# Nanobody edits at a helical surface of ribonuclease HII

The target was ribonuclease HII from Synergistota.

Target sequence: MNDSLIIAGTDEAGRGPLAGPVIAAAAIVAKEQRELLLAAGLRDSKKLSAKRREELFALIRGSGVVWRAQACGAAVIDRVNILQASLWCMKRSIEKLPIKPSLILVDGNRNIPELGIPQKTIIGGDDVVPAIAAASVIAKVLRDRVMEIMDKVYPDYQFAKHKGYPSALHKSLIARWGPSPIHRLSFRGVKTEC

Starting nanobody, numbered sequentially: QVKLEESGGGLVQAGGSLRLSCAASGRTSSIYVMGWFRQTPGKERELVAAINWPDGTPHYADSVKGRFTISRDNAKSTVYLQMNSLKPEDTAVYYCAALVLSPERQYWGPGTQVTVSS

Predicted complex (target, then binder):
Amino acid sequence: MNDSLIIAGTDEAGRGPLAGPVIAAAAIVAKEQRELLLAAGLRDSKKLSAKRREELFALIRGSGVVWRAQACGAAVIDRVNILQASLWCMKRSIEKLPIKPSLILVDGNRNIPELGIPQKTIIGGDDVVPAIAAASVIAKVLRDRVMEIMDKVYPDYQFAKHKGYPSALHKSLIARWGPSPIHRLSFRGVKTEC
Amino acid sequence: QVKLEESGGGLVQAGGSLRLSCAASGRTSSIYVMGWFRQTPGKERELVAAINWPDGTPHYADSVKGRFTISRDNAKSTVYLQMNSLKPEDTAVYYCAALVLSPERQYWGPGTQVTVSS
């Protein structure tokens, strides 16, 4: 019985898009939950199809994994930059967990500032650390769902197709309509010339 | 709901074999993973073997690779664990577990005792 060691993993989705939020998640995956989720195919969210990510998100909820998420919108991203917005989302997702972790495993190479909990960065952690993989699936699914809602709010931009990423389609729509209220004005190629 | 019923546990001499079965009943069409965990007194429950239901891919703990085989019968919604070359350290309560997509839940059986005498 190891009830004194509670490990959470954290990861974000949406650093690259020209529009919409960055979202981070934090997840605590117990040993039994980990093994069943790995057998179900839990892995790096980028290596999963959209259908598989949704199935795994449902399995994560069904297994009773403890998790929280935090979004940060374009206006804040423009004010502080994408790196700081991402780290803030990770921090907030961890702080909102109903159980205080004893250790945080962070995807990437950047520590979360002023966290108050021991942390370790894991480069490529979403592919090798199950708690980070779970966090990556949660963040990606939630962000994709936000962008599907934004597709209905701002139908001229077709956010459901490109999820805000800088595809040829998305760039052409920015050129045609200008940036929407959820576009990241500080990102290259988003502001139109007046 | 899904209900899990284990069978096949018991007492066996070291080097012997046992076959565990776990039958799932209820809404079994949405089973995504089934598998076996075991627990000895004073220790955490640990994975023995699991099987991805859609594609049949097995997963094993290192301590049982080459000795244990997990298999499934889709028509009966049943998972099997063939345990060969049993050792005293395999003595434990063995639990069947299932991860189900709809409703999204993790289910556990009541457990079956396996005792390996030296």
């Amino acid at each position: 019985m190891n009830d004194s060691l509670i490990i959470a993993g954290t990861d974000e989705a949406g650093r690259g898009p020209l529009a919409g939020p960055v979202i981070a998640a934090a997840a605590i995956v117990a040993k039994e939950q980990r093994e069943l989720l790995l057998a179900a195919g839990l892995r790096d969210s980028k290596k999963l199809s959209a259908k598989r990510r949704e199935e795994l998100f449902a399995l994560i909820r069904g297994s009773g994994v403890v998790w929280r998420a935090q979004a940060c919108g374009a206006a804040v991203i423009d004010r502080v930059n994408i790196l700081q917005a991402s780290l803030w989302c990770m921090k907030r997702s961890i702080e909102k967990l109903p159980i205080k972790p004893s250790l945080i495993l962070v995807d990437g190479n950047r520590n979360i500032p002023e966290l108050g909990i021991p942390q370790k960065t894991i480069i490529g952690g979403d592919d090798v650390v199950p708690a980070i993989a779970a966090a990556s699936v949660i963040a990606k699914v939630l962000r994709d769902r936000v962008m599907e809602i934004m597709d209905k709010v701002y139908p001229d931009y077709q956010f459901a197709k490109h999820k805000g990423y800088p595809s040829a389609l998305h760039k052409s729509l920015i050129a045609r309509w200008g940036p929407s209220p959820i576009h990241r004005l500080s990102f290259r190629g988003v502001k139109t010339e007046c | 709901q899904v209900k899990l019923e284990e069978s096949g546990g018991g007492l066996v001499q070291a080097g012997g074999s046992l076959r565990l079965s776990c039958a799932a009943s209820g809404r079994t069409s949405s089973i995504y993973v089934m598998g076996w965990f075991r627990q000895t007194p004073g220790k955490e429950r640990e994975l023995v073997a699991a099987i991805n239901w859609p594609d049949g891919t097995p997963h094993y703990a290192d301590s049982v690779k080459g000795r244990f085989t997990i298999s499934r019968d889709n028509a009966k919604s049943t998972v099997y664990l063939q345990m060969n070359s049993l050792k005293p350290e395999d003595t434990a309560v063995y639990y069947c577990a299932a991860l189900v997509l709809s409703p999204e839940r993790q289910y556990w059986g009541p457990g079956t005792q396996v005792t390996v005498s030296s």

All structures and binding outcomes described here were computed predictions, not measurements.

## The CDR1 and CDR2 contacts

The first mutant changed binder Asn52 to Val and His59 to Phe, and came out far behind its parent, the starting design, in the prediction. Asn52 had hydrogen-bonded to the backbone of target Ala39, and His59 had rested against the same residue. Valine cannot form that bond, but the mutant could not be placed reliably, so this explanation remained an inference.

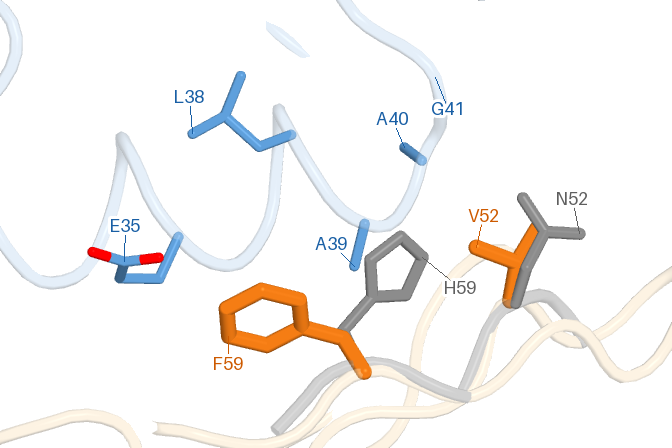
Asn52 to Val and His59 to Phe, overlaid on the parent's pose near target Ala39, with old side chains gray, new ones orange and target residues blue. Throughout, dashed lines are the polar contacts of just the one model drawn; the text goes by what most predictions agree on, which may be fewer bonds.

Tyr32 to Asp, Asn52 to Arg and Ala97 to Pro greatly reduced predicted binding. Tyr32 had lain against target Ala40, Glu55 and Leu59 and hydrogen-bonded to target Arg52 and Glu55. No dependable complex emerged; aspartate may have repelled Glu55, or proline distorted the backbone beside target Leu36.

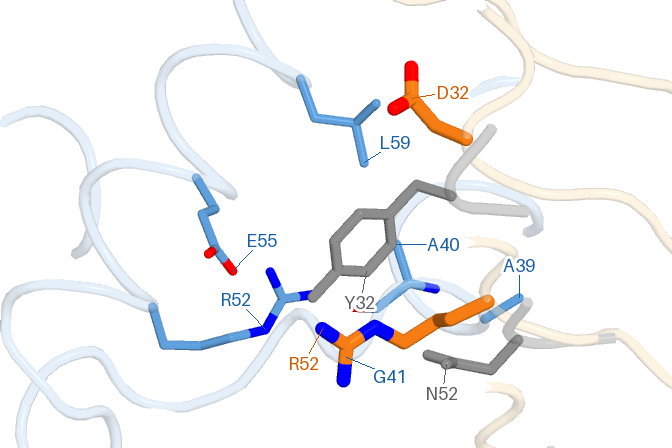
Tyr32 to Asp and Asn52 to Arg, with target Ala39, Arg52 and Glu55.

With Tyr32 to Trp, Ala50 to Ser and Leu101 to Phe, the mutant was far inferior by the score. Tyr32 and Leu101 had shared target Glu55 and Leu59, so enlarging both may have crowded that patch, although the new arrangement was uncertain.

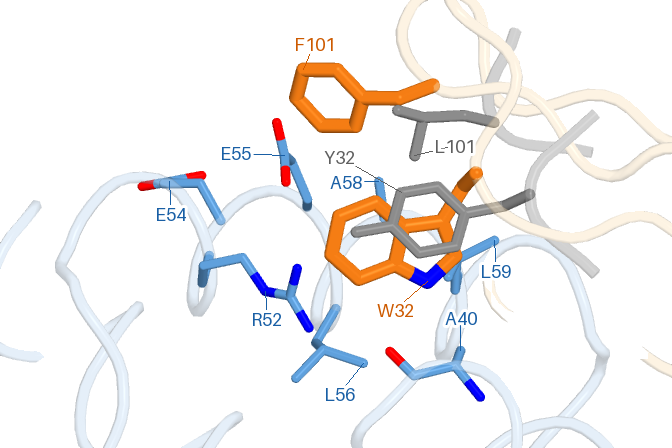
Tyr32 to Trp and Leu101 to Phe, with target Glu55 and Leu59.

## CDR3 and the target's leucines

Tyr32 to Met, Val100 to Phe and Gln106 to Phe left predicted binding essentially unchanged, and the parent was kept. Met32 retained only the contact with target Leu59, which Phe100, like valine, merely grazed. Gln106 had touched target Leu36 and made a backbone hydrogen bond with target Gly62; Phe106 lost the bond and lay against target Glu32 and Leu36. Binder Glu44 gained a salt bridge to target Lys31, while binder Ala97 lost contact with Leu36. The gains and losses may have cancelled.

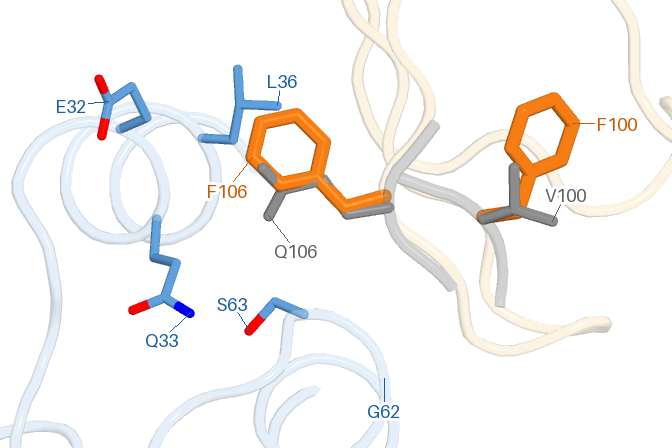
Gln106 to Phe and Val100 to Phe, with target Glu32, Leu36 and Gly62.

A mutant carrying Ala50 to Trp, Val100 to Met and Gln106 to Leu fell far behind in the prediction. Its binding mode was unresolved. Ala50 had only brushed target Ala39, and there may have been no room there for an indole ring.

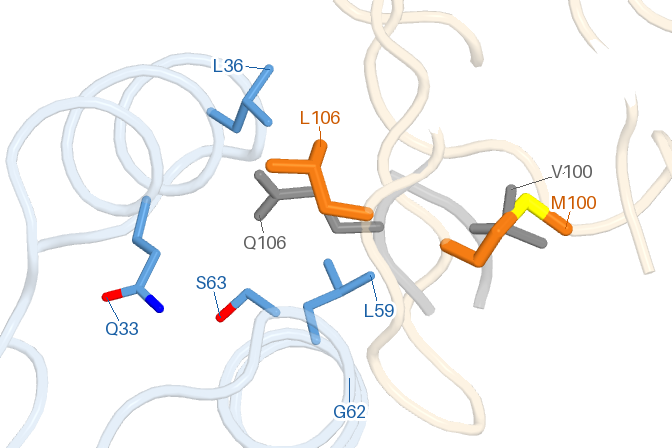
Gln106 to Leu and Val100 to Met, overlaid on the parent's pose near target Leu36 and Leu59.

Leu99 to Phe with Glu104 to Arg sharply reduced predicted binding. Leu99 had nestled among target Leu36, Leu59 and Ser63, and Glu104 had formed a salt bridge with target Arg61. Either added bulk or charge reversal could explain why no convincing complex formed.

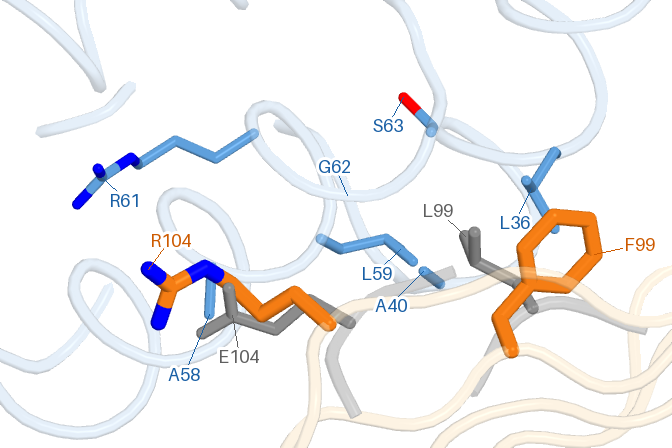
Leu99 to Phe and Glu104 to Arg, with target Leu36, Leu59 and Arg61.

Leu101 to Ile and Arg105 to Lys gave a mutant far inferior by the score. Leu101 had covered target Glu55 and Leu59, whereas Arg105 had scarcely reached target Gly62. With no trustworthy new pose, the contacts did not explain so large a loss from such conservative edits.

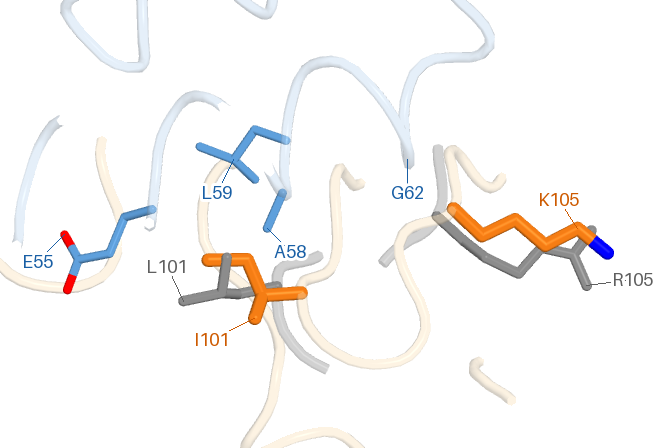
Leu101 to Ile and Arg105 to Lys, with target Glu55, Leu59 and Gly62.

After Leu99 to Ile and Leu101 to Asn, predicted binding was much reduced. Both leucines had met target Leu59. Branching nearer the backbone at one position and a polar amide at the other plausibly loosened this hydrophobic cluster, though the new contacts were unclear.

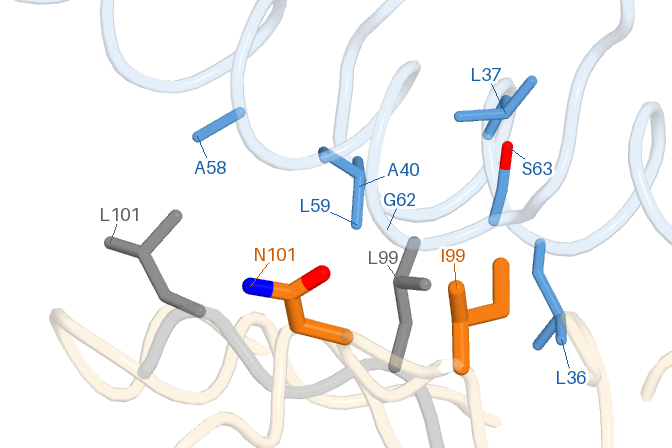
Leu99 to Ile and Leu101 to Asn, with target Leu36 and Leu59.

Val33 to Ala, Leu99 to Ile and Leu101 to Met also came out far behind, without a settled pose. Binder Val33 had packed against target Ala39 and Ala40. All three replacements were nonpolar, suggesting that shape mattered as well as hydrophobicity.

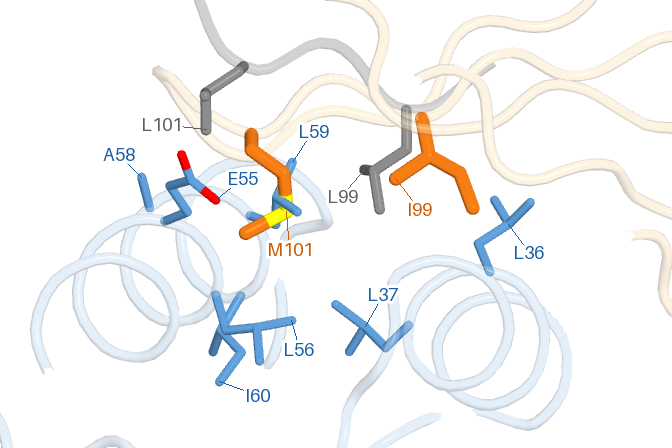
Leu99 to Ile and Leu101 to Met, overlaid on the parent's pose near target Leu36 and Leu59.

## Binder Tyr32 and the CDR3 side chains

Pairing Tyr32 to Met with Leu99 to Asn strongly reduced predicted binding and left the docking uncertain. Met32 had been tolerated alongside other edits, so suspicion fell on the polar asparagine, at a position that had faced target Leu36 and Leu59.

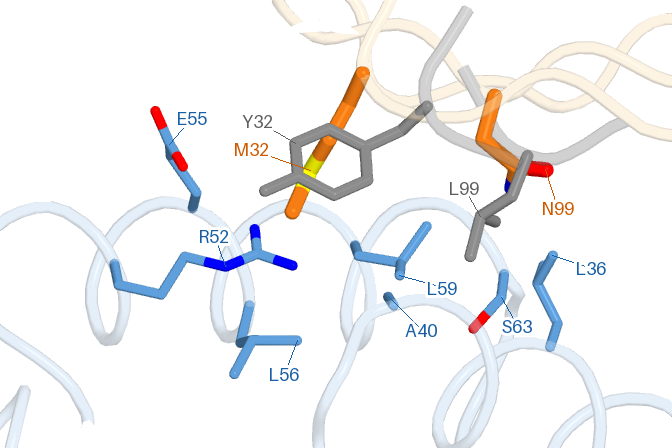
Tyr32 to Met and Leu99 to Asn, with target Leu36, Glu55 and Leu59.

Tyr32 to Trp, Ala50 to Gly and Arg105 to Lys proved far inferior by the score. Of the original residues, only Tyr32 had made substantial contact. Tryptophan may have fitted poorly beside target Arg52 and Glu55, or glycine loosened CDR2, but no reliable structure distinguished these possibilities.

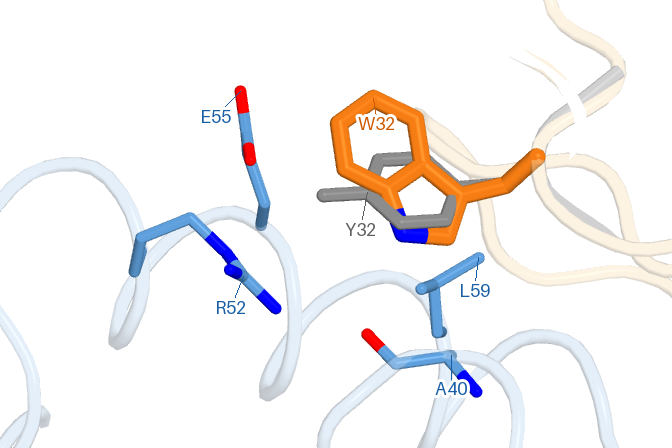
Tyr32 to Trp, overlaid on the parent's pose near target Arg52 and Glu55.

The combination of Ala97 to Val, Leu99 to Ile and Glu104 to Thr trailed far behind in the prediction. It put two β-branched residues at positions facing target Leu36 and removed the charge that had paired with target Arg61. Either might account for its ill-defined pose.

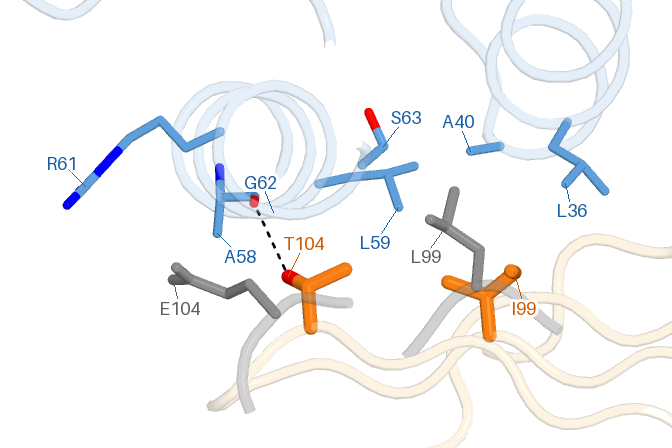
Leu99 to Ile and Glu104 to Thr, with target Leu36 and Arg61.

Under Tyr32 to Phe, Arg105 to Leu and Gln106 to Leu, predicted binding dropped steeply. Phenylalanine lacked the hydroxyl for bonding to target Arg52 and Glu55. However, an earlier mutant had lost those bonds at no net cost, and without a credible complex the cause stayed open.

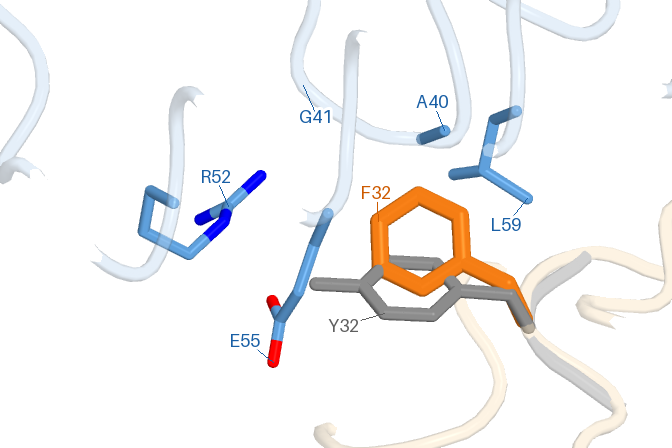
Tyr32 to Phe, overlaid on the parent's pose near target Arg52 and Glu55.

Leu101 to Pro with Arg105 to His was inferior by the score, though less severely. The mutant's placement was doubtful, but proline probably gave up some of leucine's packing against target Glu55 and Leu59 while constraining the loop.

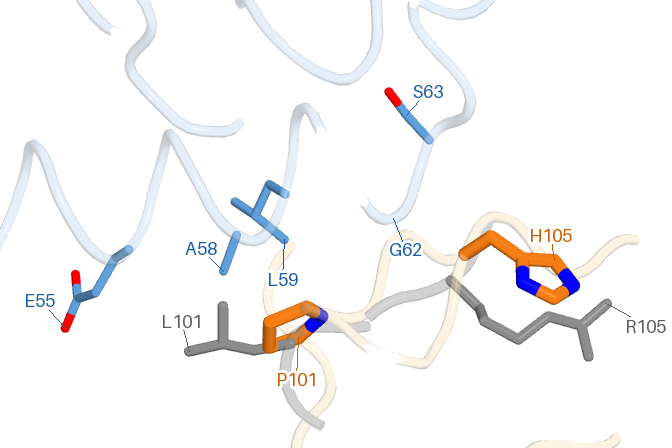
Leu101 to Pro and Arg105 to His, with target Glu55, Leu59 and Gly62.

Leu99 to Lys and Val100 to Met put the mutant far behind in the prediction, with no clear binding mode. Val100 had been peripheral, so the likelier cost was burying lysine's charge between target Leu36 and Leu59.

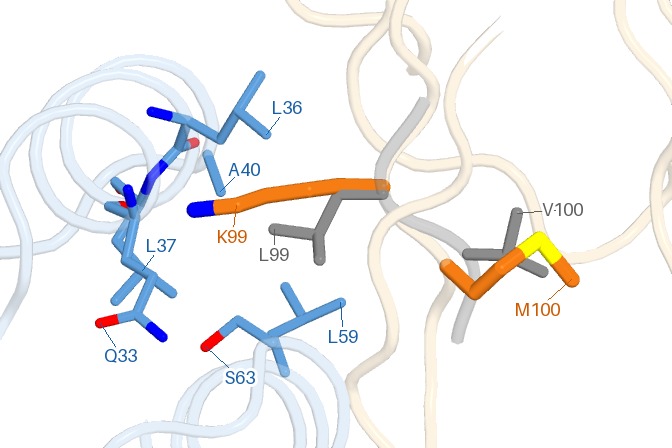
Leu99 to Lys and Val100 to Met, overlaid on the parent's pose near target Leu36 and Leu59.

Tyr32 to Phe, Asn52 to Tyr and Leu101 to Arg greatly reduced predicted binding. The edits removed the amide that had bonded to target Ala39 and the hydroxyl near target Arg52, and introduced charge near target Leu59. Their effects could not be separated, and the complex was poorly defined.

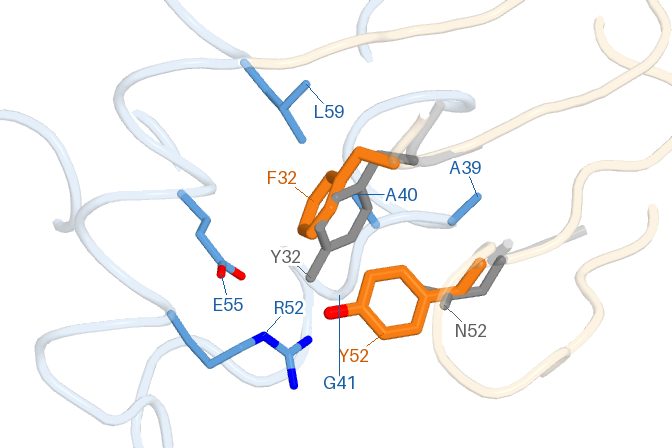
Tyr32 to Phe and Asn52 to Tyr, with target Ala39, Arg52 and Glu55.

## The helix end at target Gly62

Arg105 to Asn and Gln106 to Ile came out ahead in the prediction, and this mutant replaced the starting design as the parent. Where Arg105 had only skimmed target Gly62, Asn105 formed a backbone-to-backbone hydrogen bond. Ile106 lost glutamine's backbone bond to Gly62 but extended its packing from target Leu36 to target Gln33 and Ser63. Binder Glu104 also settled against Gly62. A compact nonpolar side chain may have seated this stretch better, but neither edit was tested alone.

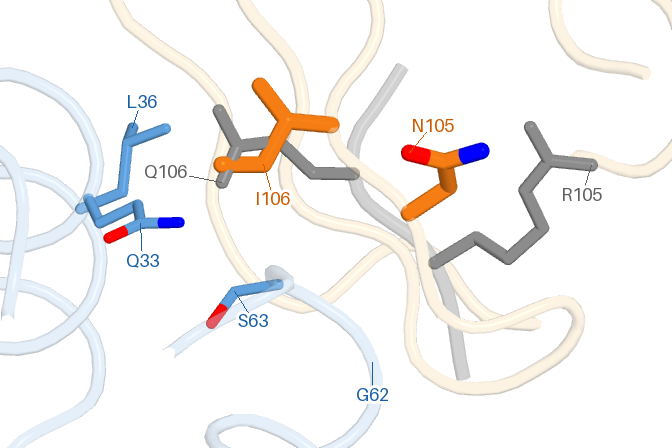
Gln106 to Ile and Arg105 to Asn, with target Gln33, Leu36, Gly62 and Ser63.

On this parent, Val100 to Asp, Ser102 to Leu and Pro103 to Ser greatly improved predicted binding, and all three were carried forward. Ser103 hydrogen-bonded to the backbone of target Gly62, whereas proline, which has no hydrogen-bond donor, had made no lasting contact. Position 100 remained marginal, and position 102 still lacked a steady partner. Binder Leu99 gained packing against target Gly62 and Ser63, and Ile106 recovered the backbone bond to Gly62, while Glu104 lost its packing there. The loop appeared to fit the helix end more closely, although no single edit could be credited.

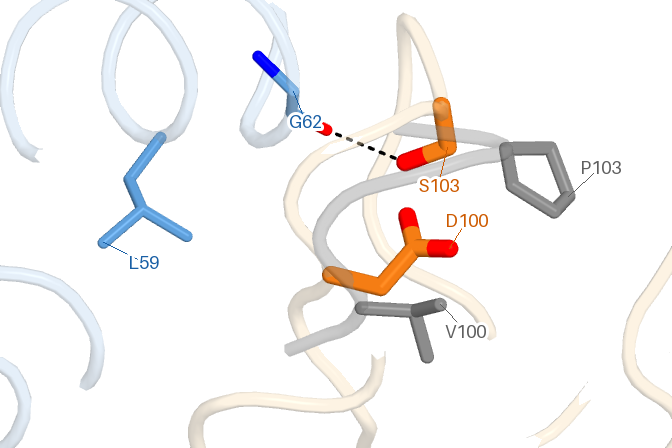
Val100 to Asp and Pro103 to Ser, with target Leu59 and Gly62.

## The interface as a whole

The best design carried Asp100, Leu102, Ser103, Asn105 and Ile106. It was far superior to the start by the score, and its interface was predicted with confidence.

Final sequence: QVKLEESGGGLVQAGGSLRLSCAASGRTSSIYVMGWFRQTPGKERELVAAINWPDGTPHYADSVKGRFTISRDNAKSTVYLQMNSLKPEDTAVYYCAALDLLSENIYWGPGTQVTVSS

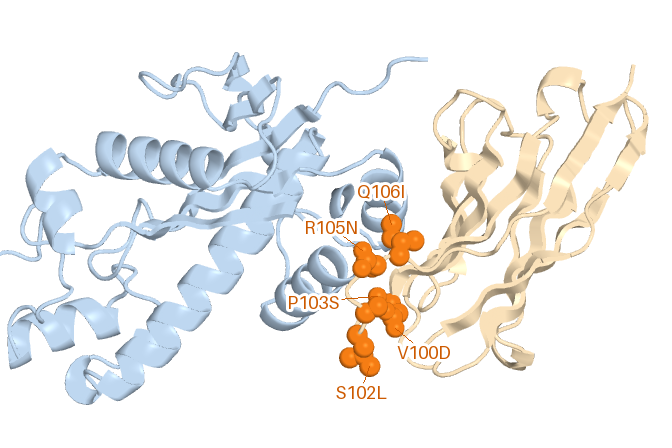
The final complex, with the target pale blue, the binder pale orange and side chains differing from the start as orange spheres.

The predictions favored a closely fitted nonpolar core, with binder Leu99 and Leu101 against target Leu59, and Leu99 and Ile106 against target Leu36. Beside it, they favored hydrogen bonds to the backbone of target Gly62, from a small polar residue at binder position 103 and from the main chain at 105 and 106. Binder Glu104 added a backbone bond to target Gly64, and its original salt bridge was no longer evident.

The favored design also kept an aromatic Tyr32 bonded to target Arg52, a small nonpolar Val33 against target Ala39 and Ala40, and the polar Asn52 and His59 at Ala39. Framework residues Phe37, Arg45, Leu47 and Trp108 covered the helix bearing target Glu32 and Glu35.

The predictions disfavored every mutant that replaced binder Leu99, Leu101, Asn52 or Ala50, although those edits always came with others. They argued against added bulk, charge or altered branching in the leucine core, and for adjusting the neighboring CDR3 positions to meet the target's exposed backbone.